The starting design was a 126-residue nanobody that sat against its target, a dihydroorotate dehydrogenase from Hyphomicrobiales (possibly a single domain of it), mainly through its long CDR3 loop. All structures and outcomes here were computed, and none was measured.

Target: MEDTELPVLIYTTFASLDDAKTVGGALVDARLAACVNVFPGMVSIYQWEGVRETADEVAMIVKTRAGLTDAVLTEVKRLHPYEVPALLVLPTQGGGAEYCAWIVEETQAGPQGGRV

Starting nanobody: QVQLQESGGGLVAAGGSLRLSCAASGNISSIAVMGWYRQAPGKERELVASISSKGVIEYADSVKGRFTISRDNAKNTVYLAMASLKPEDTAVYYCAANSNPFHVARLDPNSLNIYWGQGTQVTVSS

A model of the two together, with the target as the first chain:
């Protein structure tokens, strides 16, 4: 597997499930992600201006190929409702061969239904 | 610290229009979300509209189609154009802001990091 075809995960978070679905859907429609996983019910705990806050948020993991990392970061930043969203790249050492091949197939340019 | 200054309130006949402005000042690098709440006598403060620096907009159902929120990010100023005003729109209108760029796209009045203006009265006569 070429390094640009190796799976990469991109972690981001949202204030609502609808925001996550909207951005995640756009990434899949643009073939910038093979899949996104959206996890409602997440709690964020953080300090802001000296005050600890707790907020209900939604996590999202973008599954794509490494060669698309910068394109995904740029597009998520553009679409994201937050001014400075979480955008963390998690490299992989690969994975199950059929699943990794599927990620590469679904992130190729052009209009295709390459499901078979 | 952020200070919010409202302007543009007043008395108007039913069916009329007003435009509210709110300018933010103080030690600001950015303001993630700005908007308007209102409180009528004997009622709880309720969201009217909000707008983020990214253009995320929210309206209360009761004002959709009649009110328009906008902002000038360079001036840290939010505007509320109010049209087709009704007597039930009579309230004190409060500017609100949250400066957190990392976790906030919408106003939450329960957040400890929300800033409030002093309020401006809007009175709609029948």
């Amino acid at each position: 597997m070429e390094d640009t075809e190796l799976p990469v995960l991109i972690y981001t978070t949202f204030a609502s499930l609808d925001d996550a679905k909207t951005v995640g859907g756009a990434l899949v429609d643009a073939r910038l992600a093979a899949c996104v996983n959206v996890f409602p019910g997440m709690v964020s705990i953080y300090q802001w201006e000296g005050v600890r806050e707790t907020a209900d948020e939604v996590a999202m993991i973008v599954k794509t190929r490494a060669g698309l990392t910068d394109a995904v970061l740029t597009e998520v930043k553009r679409l994201h409702p937050y001014e400075v969203p979480a955008l963390l790249v998690l490299p992989t050492q690969g994975g199950g061969a059929e699943y990794c091949a599927w990620i590469v197939e679904e992130t190729q340019a052009g209009p295709q239904g390459g499901r078979v | 610290q952020v200070q919010l200054q409202e302007s543009g309130g007043g008395l108007v006949a039913a069916g009329g229009s007003l435009r509210l402005s709110c300018a933010a000042s103080g030690n600001i690098s950015s303001i993630a979300v700005m908007g308007w709440y209102r409180q009528a006598p004997g009622k709880e403060r309720e969201l009217v509209a909000s707008i983020s620096s990214k253009g995320v907009i929210e309206y209360a159902d009761s004002v959709k189609g009649r009110f328009t929120i906008s902002r000038d990010n360079a001036k840290n100023t939010v505007y509320l154009a109010m049209a087709s005003l009704k007597p039930e729109d009579t309230a004190v209108y409060y500017c609100a802001a949250n400066s957190n760029p990392f976790h906030v796209a919408r106003l939450d009045p329960n957040s400890l990091n929300i800033y409030w203006g002093q309020g401006t009265q809007v009175t709609v006569s029948s």

Residues are numbered sequentially along each chain, without an antibody scheme. In CDR3, Asn100, Pro101 and Phe102 gathered around target Trp48, and Pro101 paired its backbone with target Glu83 and Val84. Binder His103 lay against target Tyr46. Polar CDR3 side chains met the target's acidic Asp19, Glu49, Glu53 and Glu57, while CDR1 and CDR2 reached the loop carrying Glu83.

The first mutant, S30V/F102L/A105R, was predicted to bind far less avidly than the starting design. Originally, Ser30 hydrogen-bonded to target Glu83, Phe102 rested on target Trp48 and Val84, and Ala105 fitted against target Pro81 and Tyr82. The mutant could not be placed reliably. A smaller side chain at 102 or crowding at 105 may have spoiled the fit.

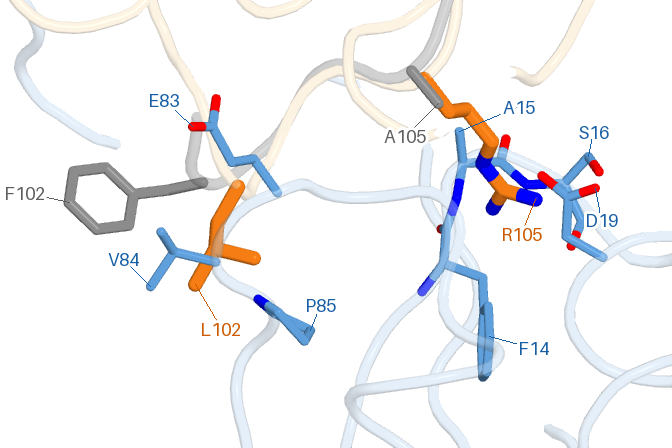
A105R and F102L laid onto the earlier pose near target Asp19, Glu83 and Val84, with old side chains gray, new ones orange and target residues blue. The close-ups each come from a single predicted structure, whose polar contacts are dashed; a bond that most other predictions lack is treated as absent in the text.

With S53N/R106H/L112W, the modelled binder held the target less firmly. Asn53 preserved the hydrogen bond to target Glu83, but His106 offered target Asp19 only a hydrogen bond where arginine had made a salt bridge. Trp112 gave up leucine's packing against target Val51 and merely grazed Glu53. Either loss could have mattered.

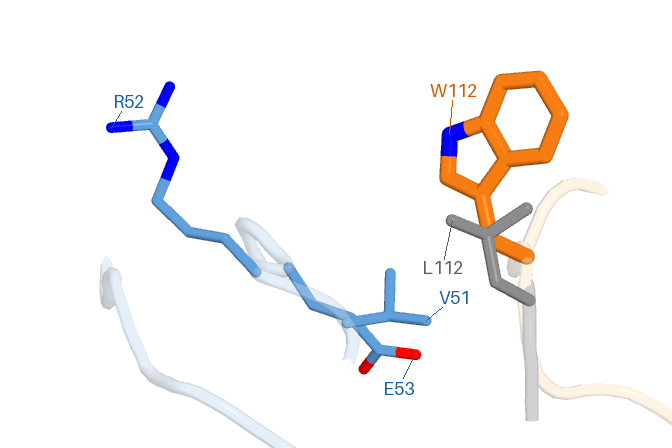
L112W beside target Val51, Arg52 and Glu53.

A32K/P101F/Y115K sharply weakened predicted affinity. Ala32 had only brushed target Glu83, but Pro101 had sat at the heart of the site and Tyr115 had hydrogen-bonded to target Glu49. No trustworthy arrangement emerged for the mutant. Perhaps phenylalanine could not fit where the compact proline ring had been, though the other swaps are also suspects.

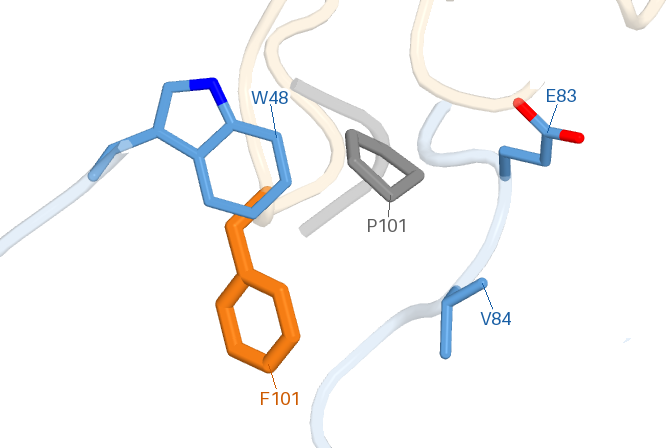
P101F laid onto the earlier pose, with target Trp48, Glu83 and Val84.

For N100P/L112N, affinity was expected to decrease. Pro100 still touched target Trp48, and Asn112 stayed against target Val51 while adding hydrogen bonds to Arg52 and Glu53. Elsewhere, binder Ser99 and Tyr115 let go of target Glu49, and Phe102 traded target Val84 for Tyr46. Proline restricts the backbone, so it may have reshaped the loop.

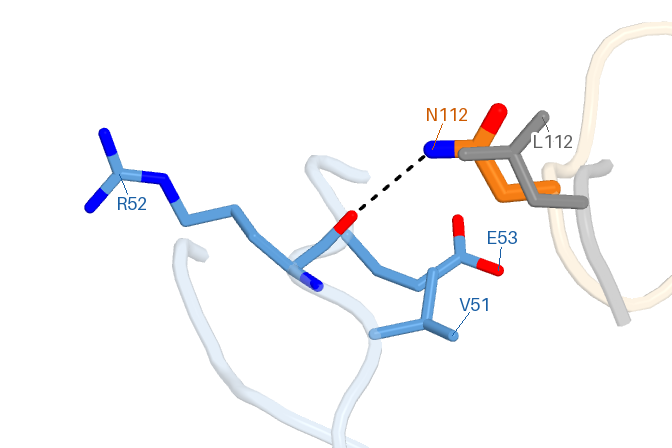
L112N beside target Val51, Arg52 and Glu53.

Carrying S53K/L112R, the binder formed a stronger predicted interaction than the starting design, and became the best design so far. Lys53 turned serine's hydrogen bond with target Glu83 into a salt bridge. Arg112 retained the packing against target Val51, bonded to the backbone of target Arg52, and used its own backbone to reach Glu53. Added positive charge plausibly suited this acidic surface, though neither swap was tried alone.

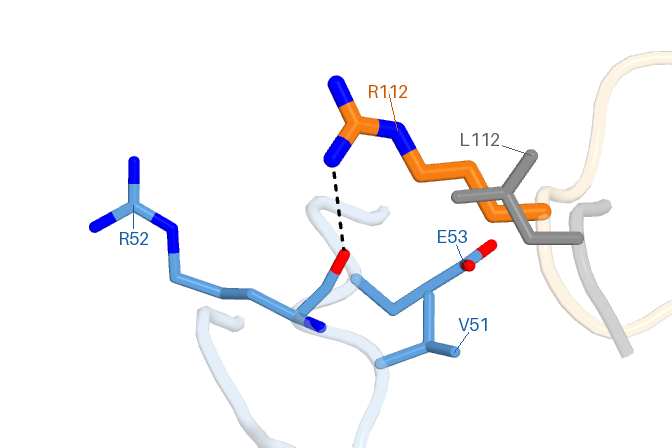
L112R beside target Val51, Arg52 and Glu53.

The S99L/V104G/I114L mutant was predicted to bind less avidly than this new best. Ser99 had hydrogen-bonded to target Trp48 and Glu49, whereas leucine, lacking a hydroxyl, only skimmed Trp48. Positions 104 and 114 had little or no contact before or after. Binder Pro101 and His103 also lost backbone bonds to target Glu83 and Tyr82, suggesting that the loop had shifted.

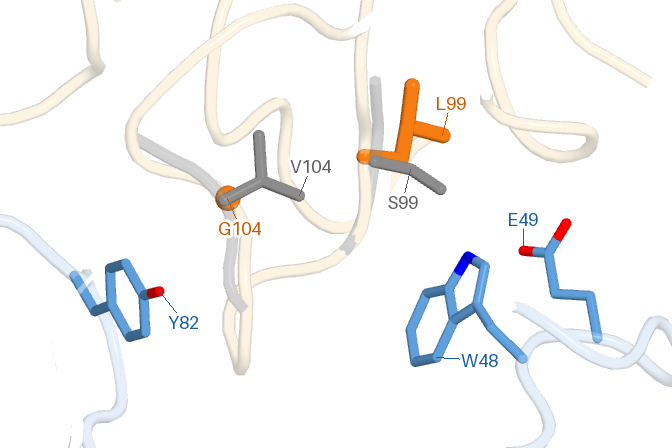
S99L and V104G with target Trp48, Glu49 and Tyr82.

With P109E/S111G/N113S, the binder held the target more firmly in the prediction, and all three swaps were kept. Glu109 settled against target Ala15, where proline had made no lasting contact. Gly111 surrendered a hydrogen bond to target Glu53, while Ser113 left target Trp48 and held Glu53 through both side chain and backbone. Binder Arg112 moved away from target Val51 to lie against Ala55 and bond to Tyr82 and the backbone of Asp56. Smaller neighbours may have allowed that move.

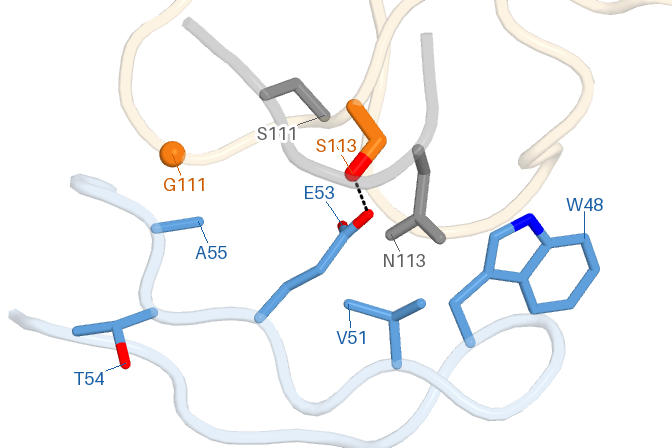
N113S and S111G with target Trp48, Glu53, Thr54 and Ala55.

H103V/V104M greatly weakened computed affinity. Val103 still met target Tyr46, but its hydrocarbon side chain could not replace histidine's hydrogen bond to target Glu57. Met104, like the valine before it, hardly reached the target. Binder Ser99, Glu109 and Arg112 lost contacts too, so the disturbance apparently spread along CDR3.

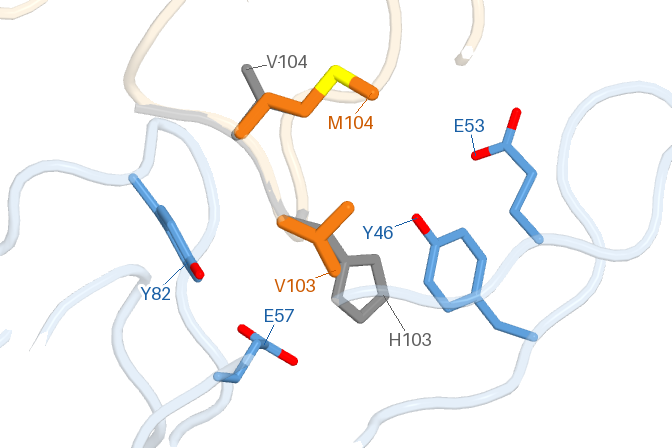
H103V and V104M with target Tyr46, Glu57 and Tyr82.

For I28Y/S99L/V104G, affinity was expected to stay about the same, and the swaps were not kept. Position 28 remained off the interface and 104 at its fringe. Leu99 again forfeited serine's bonds to target Trp48 and Glu49. Binder His103 lost its bonds to target Glu57 and Tyr82, but Arg112 gained a salt bridge to Glu57, which may have compensated.

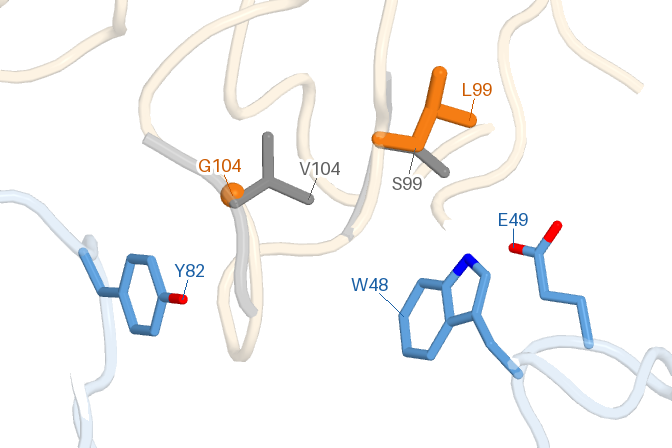
S99L and V104G near target Trp48, Glu49 and Tyr82.

Carrying P101E/F102I/R112M, the binder formed a weaker modelled interaction than the best design so far. Glu101 preserved proline's backbone pairing but not its contact with target Trp48, while Ile102 kept phenylalanine's partners. Met112 leaned on target Glu53, unable to reproduce arginine's hydrogen bonds, and binder Lys53 lost its salt bridge. Adding an acid while removing a base was probably a poor match for this surface.

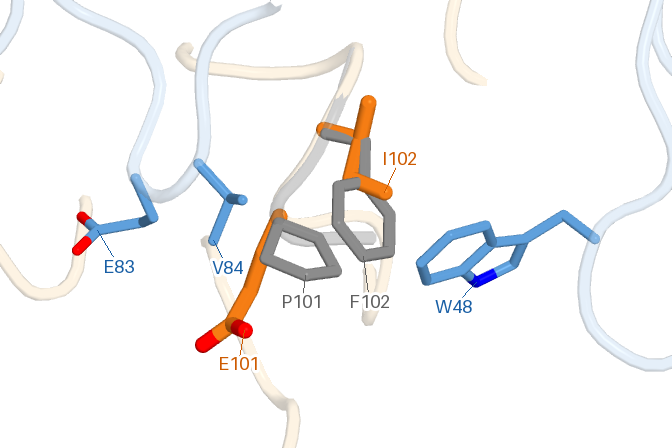
P101E and F102I with target Trp48, Glu83 and Val84.

Next came S30R/S113N, predicted to bind far more weakly than the best design so far. Ser30 had been only loosely near target Glu83, and Arg30 gained a salt bridge with target Glu49. However, Asn113 lost serine's backbone bond to target Glu53, and binder Arg112 came away from target Ala55, Asp56 and Tyr82. Those contacts had first appeared alongside Ser113, which suggests that serine helped position the arginine.

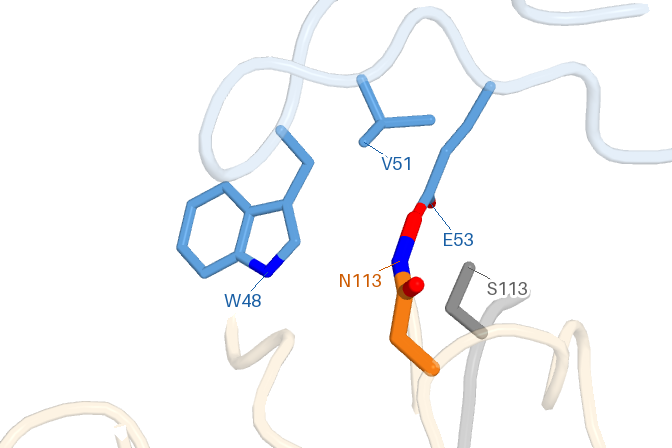
S113N with target Trp48, Val51 and Glu53.

The I28Y/V104G/N110S mutant was predicted to bind more avidly and became the best design so far. Tyr28 and Gly104 still contributed little direct contact. Ser110 hydrogen-bonded to target Asp56, which asparagine had only brushed. Binder Arg112 gained the salt bridge to target Glu57 and Ser30 bonded to target Glu83, although His103 lost its backbone bond to target Tyr82. Since I28Y/V104G had brought no gain alongside S99L, the difference probably lay in adding Ser110, keeping Ser99, or both.

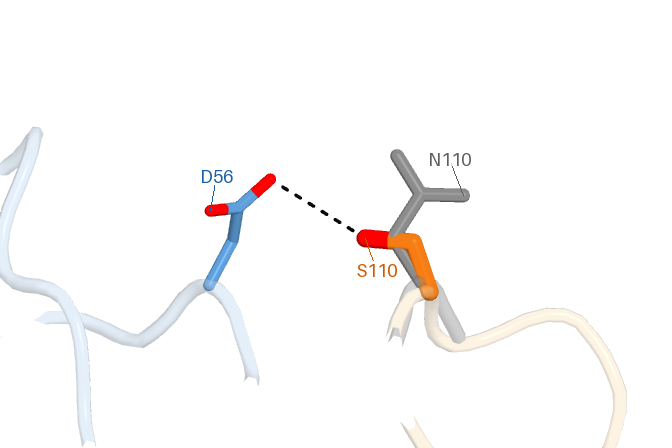
N110S beside target Asp56.

With F102Y/G111D, the modelled binder held the target far less firmly. Tyr102 covered target Trp48 and Val84 as phenylalanine had, while Asp111 lost even glycine's light contact with target Glu53, Thr54 and Ala55. Binder Ser99 lost its hydrogen bonds, and Val56 left target Pro81. The local contacts hardly explain so large a drop, though repulsion between aspartate and the acidic strand is one possibility.

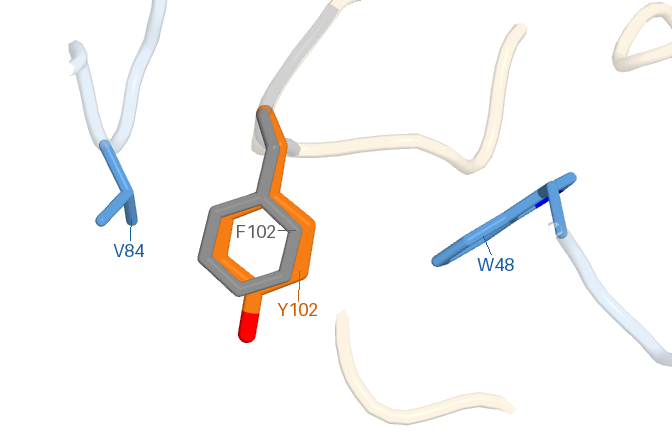
F102Y with target Trp48 and Val84.

R112S/S113T/Y115T weakened predicted affinity. Ser112 reached none of arginine's partners, including target Glu57. Thr113 kept the side-chain bond to target Glu53 but lost the backbone one, and Thr115 lacked tyrosine's bond to target Glu49. Binder Ser99 and Pro101 also shed hydrogen bonds. The new side chains at 112 and 115 were probably too short.

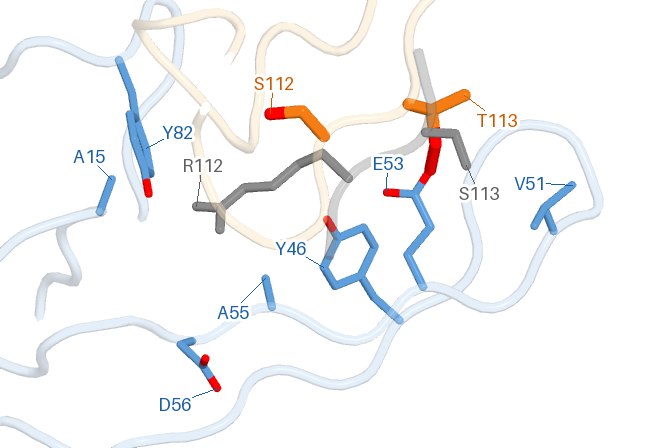
R112S and S113T with target Glu53, Ala55, Asp56 and Tyr82.

For S29I/S30G/K54Q, affinity was expected to fall. Position 29 stayed clear of the target, and Gly30 had no hydroxyl to offer target Glu83. Gln54 still lay against Glu83 but lost lysine's hydrogen bonds to the backbone of target Lys77, His80 and Tyr82. Lysine's charged tip can serve several carbonyl oxygens at once, which a neutral amide presumably could not match.

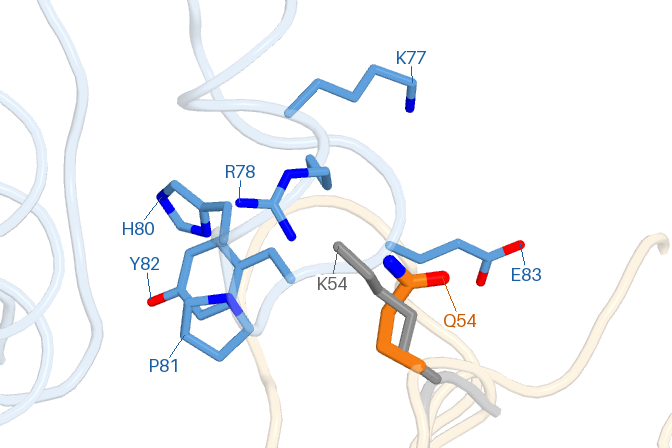
K54Q with target Lys77, His80, Tyr82 and Glu83.

The best design overall carried I28Y/S53K/V104G/P109E/N110S/S111G/L112R/N113S. It was predicted to bind far more strongly than the start, with a confidently modelled interface.

Final nanobody: QVQLQESGGGLVAAGGSLRLSCAASGNYSSIAVMGWYRQAPGKERELVASISKKGVIEYADSVKGRFTISRDNAKNTVYLAMASLKPEDTAVYYCAANSNPFHGARLDESGRSIYWGQGTQVTVSS

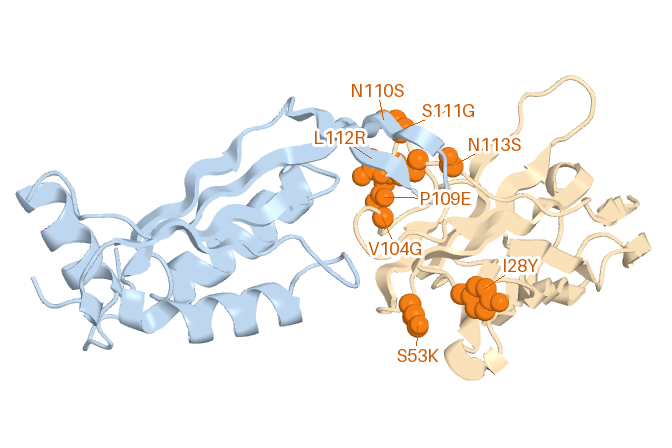
The whole final complex, with the target pale blue, the binder pale orange and side chains that differ from the start as orange spheres.

Against this target, the predictions favor a snug core with hydrogen-bond donors and well-placed positive charges around it. The core is binder Pro101 and Phe102 against target Trp48, His103 reaching target Tyr46 and Glu57, and a small Ala105 against target Pro81 and Tyr82. Long basic side chains suit binder positions 53, 54 and 112, where they meet target Glu83, the nearby backbone and Glu57, respectively. Hydroxyl groups suit binder Ser30, Ser99, Ser110, Ser113 and Tyr115, each facing a target acid, and small residues at 111 and 113 appear to help Arg112 settle.

Because the swaps came in groups, the cautions are inferences. The predictions favor leaving the core intact, avoiding proline at 100 and acids at 101 or 111, and preserving the charge and reach of Lys54, Arg106 and Arg112. Positive charge was not welcome everywhere: mutants that added it at 30, 32 or 105 fared far worse, and a new salt bridge did not rescue a design that had lost its established CDR3 contacts.